# Side-chain swaps in a minibinder against a Pseudomonas DUF4376 protein

The starting design is a three-helix, 66-residue minibinder set against a helix and neighbouring loops of its target, a DUF4376 domain-containing protein from Pseudomonas. Nothing here is measured; structures and outcomes alike are computed predictions.

Target sequence: MTNSPIKVSYAELELAYGMVSAGQGDVQCFIDPLNGAIYCVDPYGDCSDELPEDFDADACLAIPGKYDFDLGKQLVFDFVLAKQLDYEHVEDMFRRKGAYSHYKAWLLDIGELDDWYAYEAQRTRAELAQWCAENGLTLID

Starting design: VEFIRAFREVINSDDPEDRALGFFFRFAFKQILRENEDFEDEEGFRQFLSELRRILRSIRRRRRRQ

A model of the two together, with the target as the first chain:
Amino acid sequence: MTNSPIKVSYAELELAYGMVSAGQGDVQCFIDPLNGAIYCVDPYGDCSDELPEDFDADACLAIPGKYDFDLGKQLVFDFVLAKQLDYEHVEDMFRRKGAYSHYKAWLLDIGELDDWYAYEAQRTRAELAQWCAENGLTLID
Amino acid sequence: VEFIRAFREVINSDDPEDRALGFFFRFAFKQILRENEDFEDEEGFRQFLSELRRILRSIRRRRRRQ
Repeated sequence: MTNSPIKVSYAELELAYGMVSAGQGDVQCFIDPLNGAIYCVDPYGDCSDELPEDFDADACLAIPGKYDFDLGKQLVFDFVLAKQLDYEHVEDMFRRKGAYSHYKAWLLDIGELDDWYAYEAQRTRAELAQWCAENGLTLID
Repeated sequence: VEFIRAFREVINSDDPEDRALGFFFRFAFKQILRENEDFEDEEGFRQFLSELRRILRSIRRRRRRQ
């Protein structure tokens, strides 16, 4: 056993995180904690990786998606409160279909969309970095 | 065949054009995810994944031929 930390590229982890977060949640991604290799499994075959012959998902870390970190609707309201924006207006949007589309159109109109994307990216990186630390992984880049 | 590994090869390539394409791909993927946060267009998302895989495979083939 070595003392060398297992390093994981943020660009690769973020891509896997996005795949796990997207669609109907059918994509599962894993990290081998012994070498940092990432594998994504898509039951429809559009983005599946080739697995090792002796692949054991129970021996790997399952990569979380945004709903595992509450980075969906809750993150929206966290931002709205932090920027002292119209909370009740956003609550009304999230009672209707297409909530994120209306929210982002409104943010663009009031000049807050770039700040929102920066906030989202920062919170996502922070959660993935904490998750890596909790699992003995060193996040790089 | 291999999505994450192909992406890793592209963004770590010695060729700056490959790296630029890899970072553009990363940006485009994030934008498509953001456009589909309301989960209303599963077919469009699947078409994007297929095209993305095709682009990455094309970059890998070009490198192997050099």

Binder Phe3, Ile4, Phe7, Phe25 and Phe29 gather around target Leu15, while binder Arg8 and Arg26 pair with target Glu12 and Glu14. The loop after the binder's second helix reaches target Lys66 and Tyr100, and its third helix faces target Asp42 and Asp46.

## Round 1

The swap is glutamate 37 to glycine. This binder loop residue forms salt bridges with target Lys66 and Lys104, touches Tyr100 and lies near Glu120. In the mutant, predicted binding is diminished. No reliable pose emerges; in this setting, the loop may need those bridges.

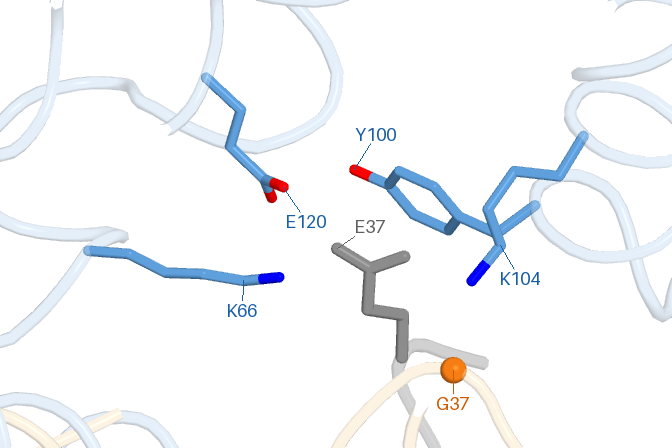
Glutamate 37 to glycine (old side chain gray, new orange), with target Lys66, Tyr100, Lys104 and Glu120 in blue. Only one of the repeated predictions is pictured each time, with dashes for its possible hydrogen bonds; the discussion ignores those that don't recur across predictions.

## Round 2

Phenylalanine 29 to leucine alters a second-helix residue resting against target Leu15, Gly18 and Met19. Predicted affinity worsens. The variant cannot be placed with confidence, but leucine plausibly covers this hydrophobic patch less fully.

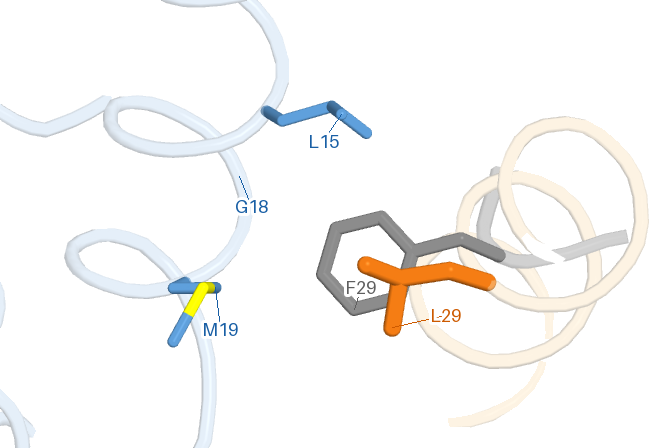
Phenylalanine 29 to leucine, with target Leu15, Gly18 and Met19.

## Round 3

Glutamate 2 to glycine removes an acid lying against the like-charged target Glu50. Carrying it, the binder is predicted to bind like the baseline, which stands. Gly2 only grazes the target, and the lost repulsion appears unimportant.

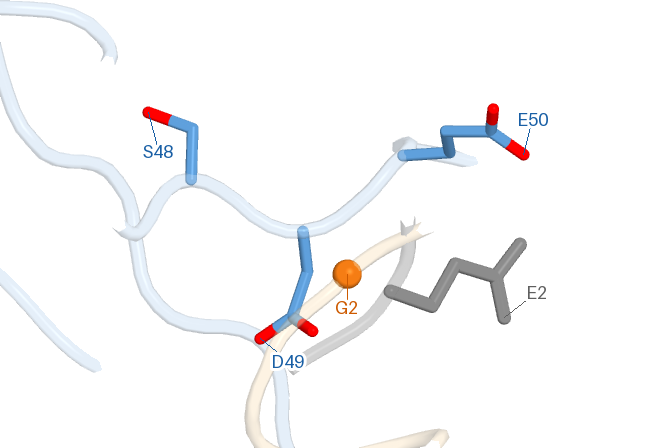
Glutamate 2 to glycine, with target Ser48, Asp49 and Glu50.

## Round 4

Valine 1 to arginine changes the binder's tip, which brushes target Ser48, Asp49 and Glu50. The variant is expected to bind worse, despite the complementary charge. Its placement is uncertain, leaving the loss unexplained.

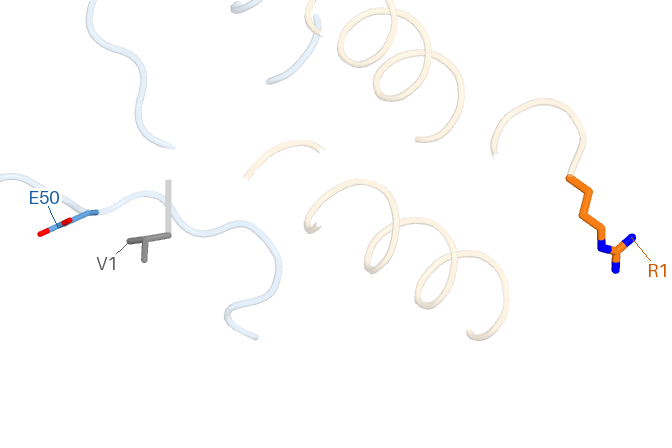
Valine 1 to arginine, with target Glu50.

## Round 5

Glutamate 2 to glycine, arginine 5 to glutamine and arginine 53 to tyrosine come together. Binder Glu2 touches target Glu50, Arg5 skims target Asp49, and Arg53 hydrogen-bonds to the target backbone at Gly45 and Asp46. The changes increase predicted affinity and enter the baseline.

On the first helix, Gln5 hydrogen-bonds with target Asp49 and the Glu50 backbone; on the third, Tyr53 leans on target Cys47. Gly2 makes little contact. A closer fit to this target loop may explain the gain, although no single swap can be credited.

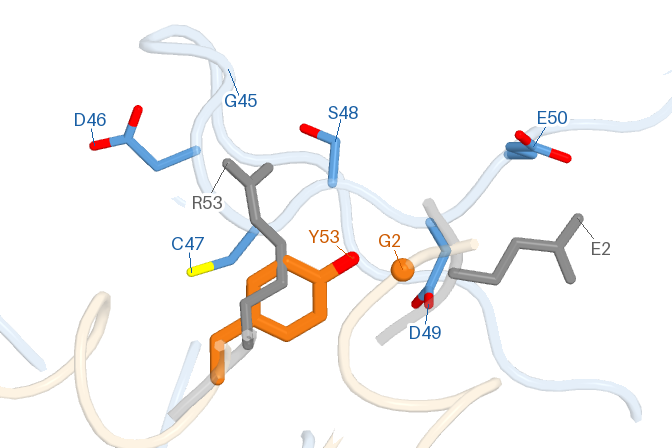
Arginine 53 to tyrosine and glutamate 2 to glycine, with target Gly45 through Glu50.

## Round 6

Phenylalanine 3 to methionine accompanies arginine 8 to asparagine in the first helix. Phe3 contacts target Leu15, Met19 and Cys47, and Arg8 forms a salt bridge with target Glu12. The mutant's predicted binding is diminished, with no dependable pose. Losing the ring, the charge or both could be responsible.

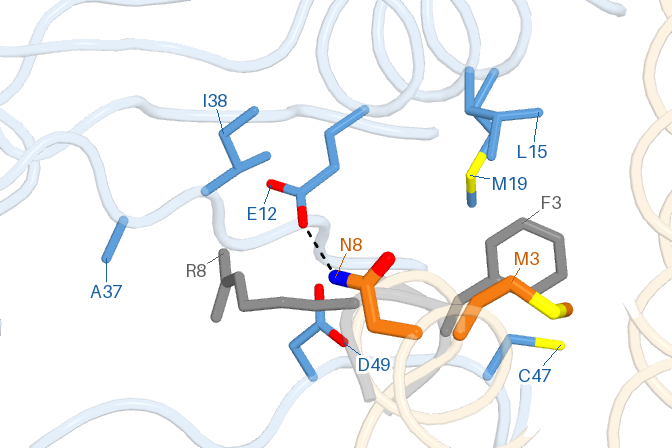
Phenylalanine 3 to methionine and arginine 8 to asparagine, with target Glu12, Leu15, Met19 and Cys47.

## Round 7

Phenylalanine 39 to glycine removes a loop side chain that has no lasting target contact in the baseline. Predicted affinity improves, and the swap is kept. Gly39 has none either, so contacts do not explain the gain; added flexibility may help the loop settle.

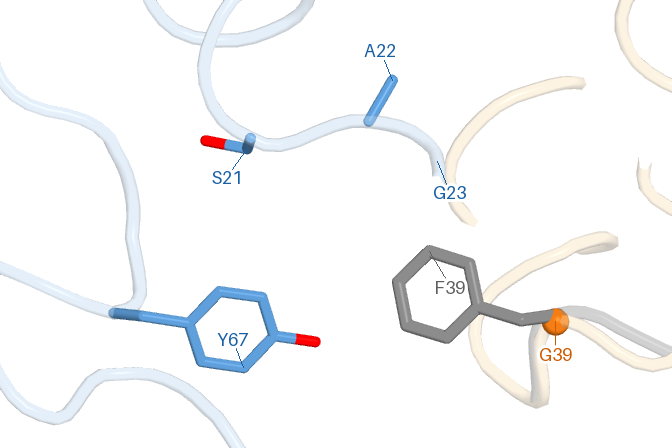
Phenylalanine 39 to glycine, with target Ala22, Gly23 and Tyr67.

## Round 8

Valine 1 to arginine returns, with the Val1 backbone now hydrogen-bonded to target Glu50. With this swap, the binder is modelled as binding like the baseline, which stays. Arg1 merely skims target Ser48 and Glu50, so its charge apparently finds no firm partner.

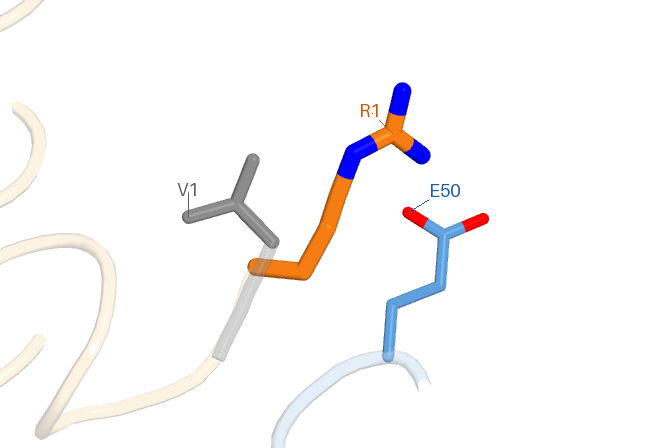
Valine 1 to arginine, with target Glu50.

## Round 9

Glutamate 37 to glycine also returns, with Glu37 still bridging target Lys66 and Lys104 near Glu120. The variant is expected to bind better and becomes the baseline.

Gly37 makes only light contact, but binder Asp38 gains a salt bridge to target Lys66 and backbone hydrogen bonds to target Gln24 and Tyr67. The reversal from round 1 suggests that intervening swaps, perhaps nearby Gly39, let the loop rearrange.

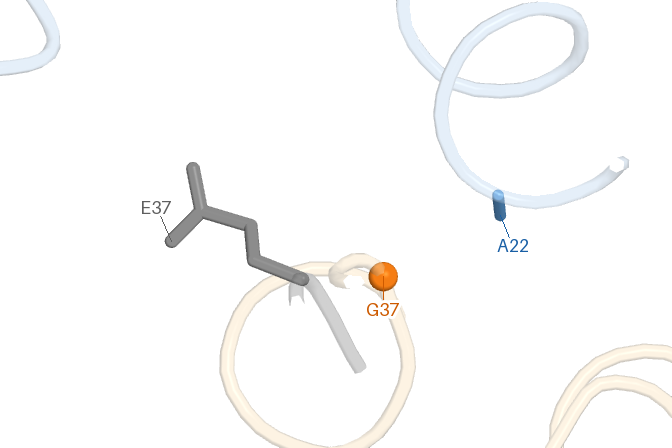
Glutamate 37 to glycine, with target Ala22.

## Round 10

This round combines phenylalanine 3 to serine, arginine 46 to leucine and serine 50 to arginine. The Phe3 backbone bonds to target Cys47 and Asp49. On the third helix, Arg46 engages target Asp42 and Tyr44, and Ser50 hydrogen-bonds to target Asp46. The changes sharply decrease predicted affinity.

Ser3 keeps the backbone bonds, Leu46 only grazes target Val27, and Arg50 takes over the bridge to target Asp42. Binder Ile4 and Phe45 lose target Met19, suggesting a loosened hydrophobic core, though the swaps cannot be separated.

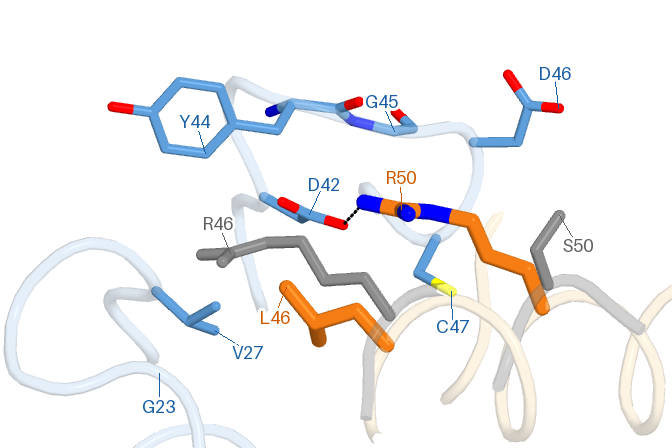
Arginine 46 to leucine and serine 50 to arginine, with target Val27, Asp42, Tyr44 and Asp46.

## Round 11

Leucine 33 to tyrosine comes with leucine 56 to valine. Leu33, on the second helix, covers target Gly18; Leu56, on the third, has no stable contact. The mutant's predicted binding is enhanced, and both swaps carry forward.

Tyr33 still covers Gly18 and adds a hydrogen bond to target Lys66, while Val56 stays unengaged. A ring bearing a hydroxyl plausibly suits this partly polar site, but its effect is not isolated.

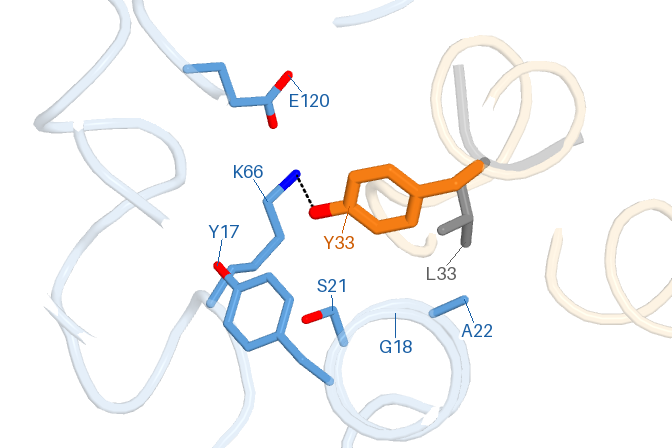
Leucine 33 to tyrosine, with target Gly18, Lys66 and Glu120.

## Round 12

Phenylalanine 45 to tryptophan enlarges a third-helix ring seated on target Met19 and Ala22. Computed affinity worsens. Trp45 keeps Ala22 but loses Met19, and binder Phe3 and Ile4 lose backbone hydrogen bonds, suggesting that the extra bulk shifts the binder.

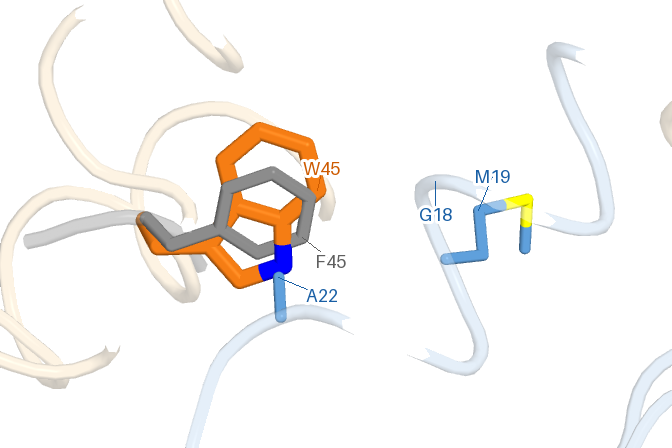
Phenylalanine 45 to tryptophan, with target Gly18, Met19 and Ala22.

## Round 13

Tyrosine 33 to glutamate replaces the side chain spanning target Gly18 and Lys66. Carrying it, the binder is predicted to bind far worse than the baseline. Glu33 scarcely reaches Gly18 and forms no bridge to Lys66. The flat surface over a glycine probably needs nonpolar cover.

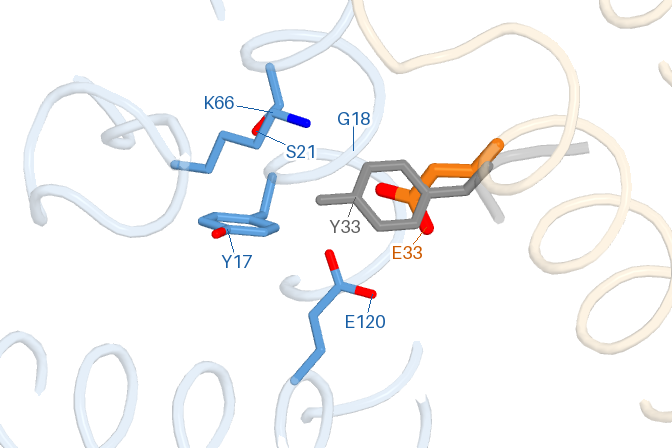
Tyrosine 33 to glutamate, with target Gly18, Lys66 and Glu120.

## Round 14

Glutamate 42 to leucine changes a third-helix residue touching target Gln24, close to the like-charged Asp26. The variant is expected to bind better and becomes the baseline.

Leu42 nestles against target Gly23 and Gln24, probably replacing repulsion with packing. Binder Tyr33 switches its hydrogen bond to target Glu120, and binder Gly37 gains a backbone bond with target Ala22.

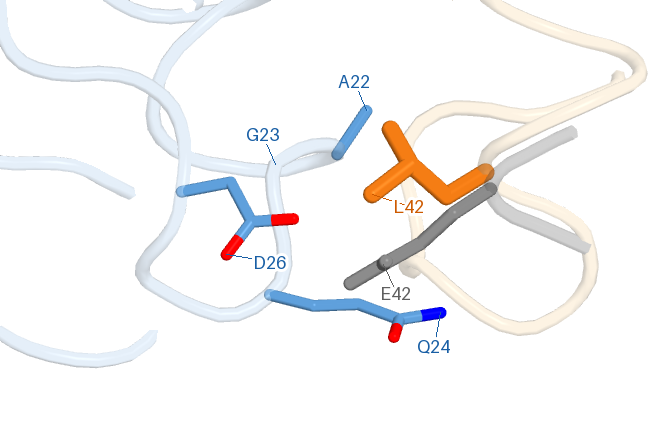
Glutamate 42 to leucine, with target Gly23, Gln24 and Asp26.

## Round 15

Arginine 57 to alanine trims a third-helix residue without persistent target contacts. The change leaves predicted affinity essentially unaltered and is not retained. Ala57 is equally unengaged, consistent with a position outside the interface.

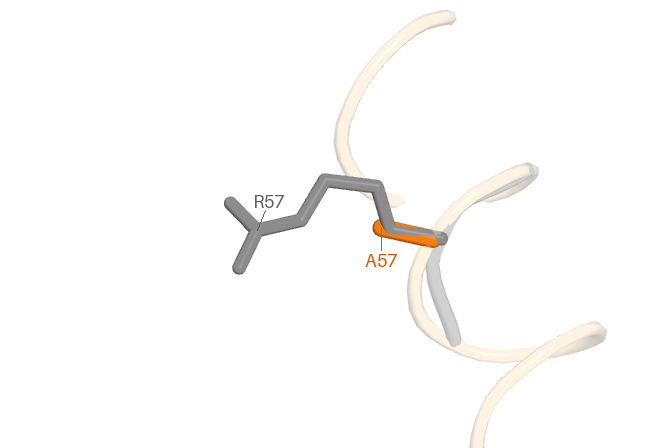
Arginine 57 to alanine, with no target residue near enough to draw.

## Round 16

Arginine 46 to valine replaces a side chain that bridges target Asp26 and Asp42 and lies along Tyr44. The mutant's predicted binding is greatly diminished. Val46 still touches Tyr44, but both salt bridges vanish, as do hydrogen bonds from binder Tyr33, Gly37 and Gly39. This acidic patch seems to need the positive charge, consistent with round 10.

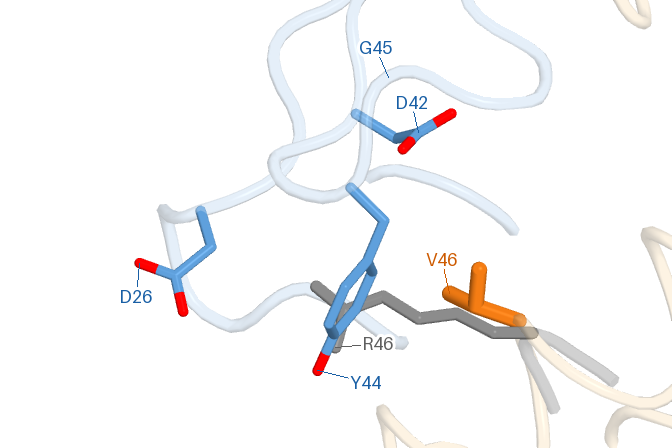
Arginine 46 to valine, with target Asp26, Asp42 and Tyr44.

## Round 17

Glutamate 35 to lysine reverses a second-helix charge that brushes target Lys104. Predicted affinity is maintained, and the baseline stands. Lys35 finds no regular partner, so charge here probably matters little.

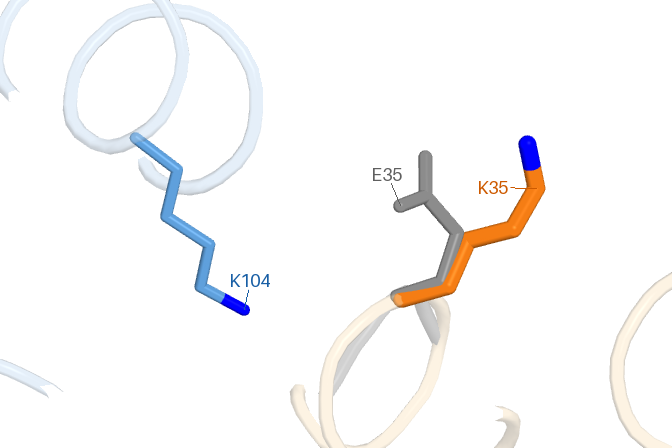
Glutamate 35 to lysine, with target Lys104.

## Round 18

Glutamine 47 to arginine adds charge at a third-helix position lacking sustained target contact. Carrying it, the binder is predicted to bind like the baseline, which is retained. Arg47 also stays unengaged, presumably too poorly placed to use the target's acids.

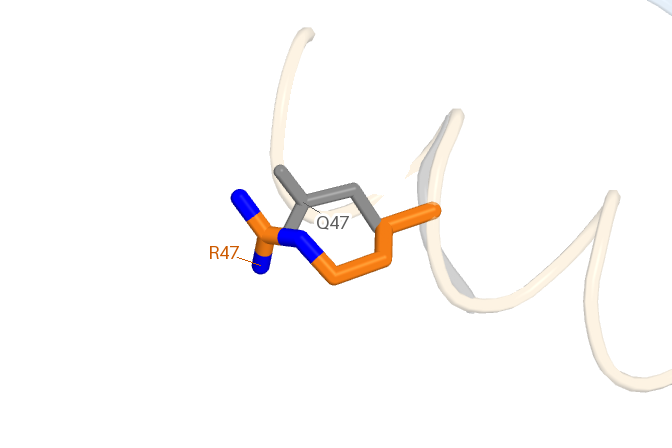
Glutamine 47 to arginine, with no target residue near enough to draw.

## Round 19

Phenylalanine 29 to tyrosine is paired with aspartate 38 to threonine. Phe29 covers target Leu15, Gly18 and Met19, while Asp38 bridges target Lys66 and Lys104 and contacts Tyr67 and Tyr100. The variant is expected to bind far worse.

Tyr29 hydrogen-bonds to the target backbone but keeps close packing only with Leu15, and Thr38 retains only target Tyr100. A hydroxyl in the hydrophobic core and the lost salt bridges may both contribute.

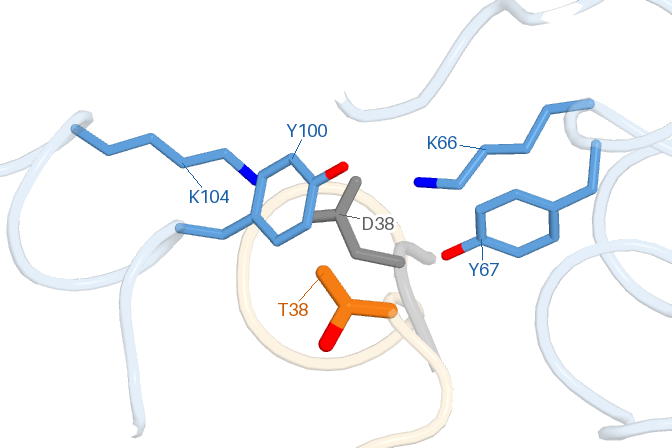
Aspartate 38 to threonine, with target Lys66, Tyr67, Tyr100 and Lys104.

## What the predictions favor

The best design is the round 14 baseline, predicted to bind far better than the start, with a confidently modelled interface. It carries Gly2, Gln5, Tyr33, Gly37, Gly39, Leu42, Tyr53 and Val56.

Final design: VGFIQAFREVINSDDPEDRALGFFFRFAFKQIYRENGDGEDLEGFRQFLSELYRIVRSIRRRRRRQ

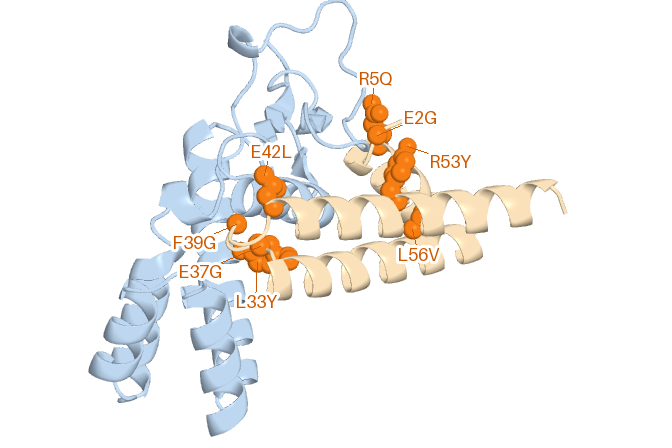
The final complex, with the target pale blue, the binder pale orange and side chains changed from the start as orange spheres.

The predictions favor a hydrophobic core of binder Phe3, Ile4, Phe7, Phe29 and Phe45 around target Leu15 and Met19, extended by binder Tyr33 over target Gly18 and binder Leu42 beside target Gln24. Around it, charges meet specific partners: binder Arg46 with target Asp26 and Asp42, binder Asp38 with target Lys66 and Lys104, and binder Arg8 and Arg26 with target Glu12 and Glu14. The binder's neutral Gln5 and Tyr53 line the target loop from Cys47 to Glu50. Glycine suits binder position 39, and suits position 37 only alongside other swaps.

The predictions disfavor shrinking binder Phe29, enlarging Phe45, placing glutamate at positions 33 or 42, and replacing Arg46 with a nonpolar residue. Although the target is acidic, extra positive charge at binder positions 1, 35 or 47 brings no predicted gain.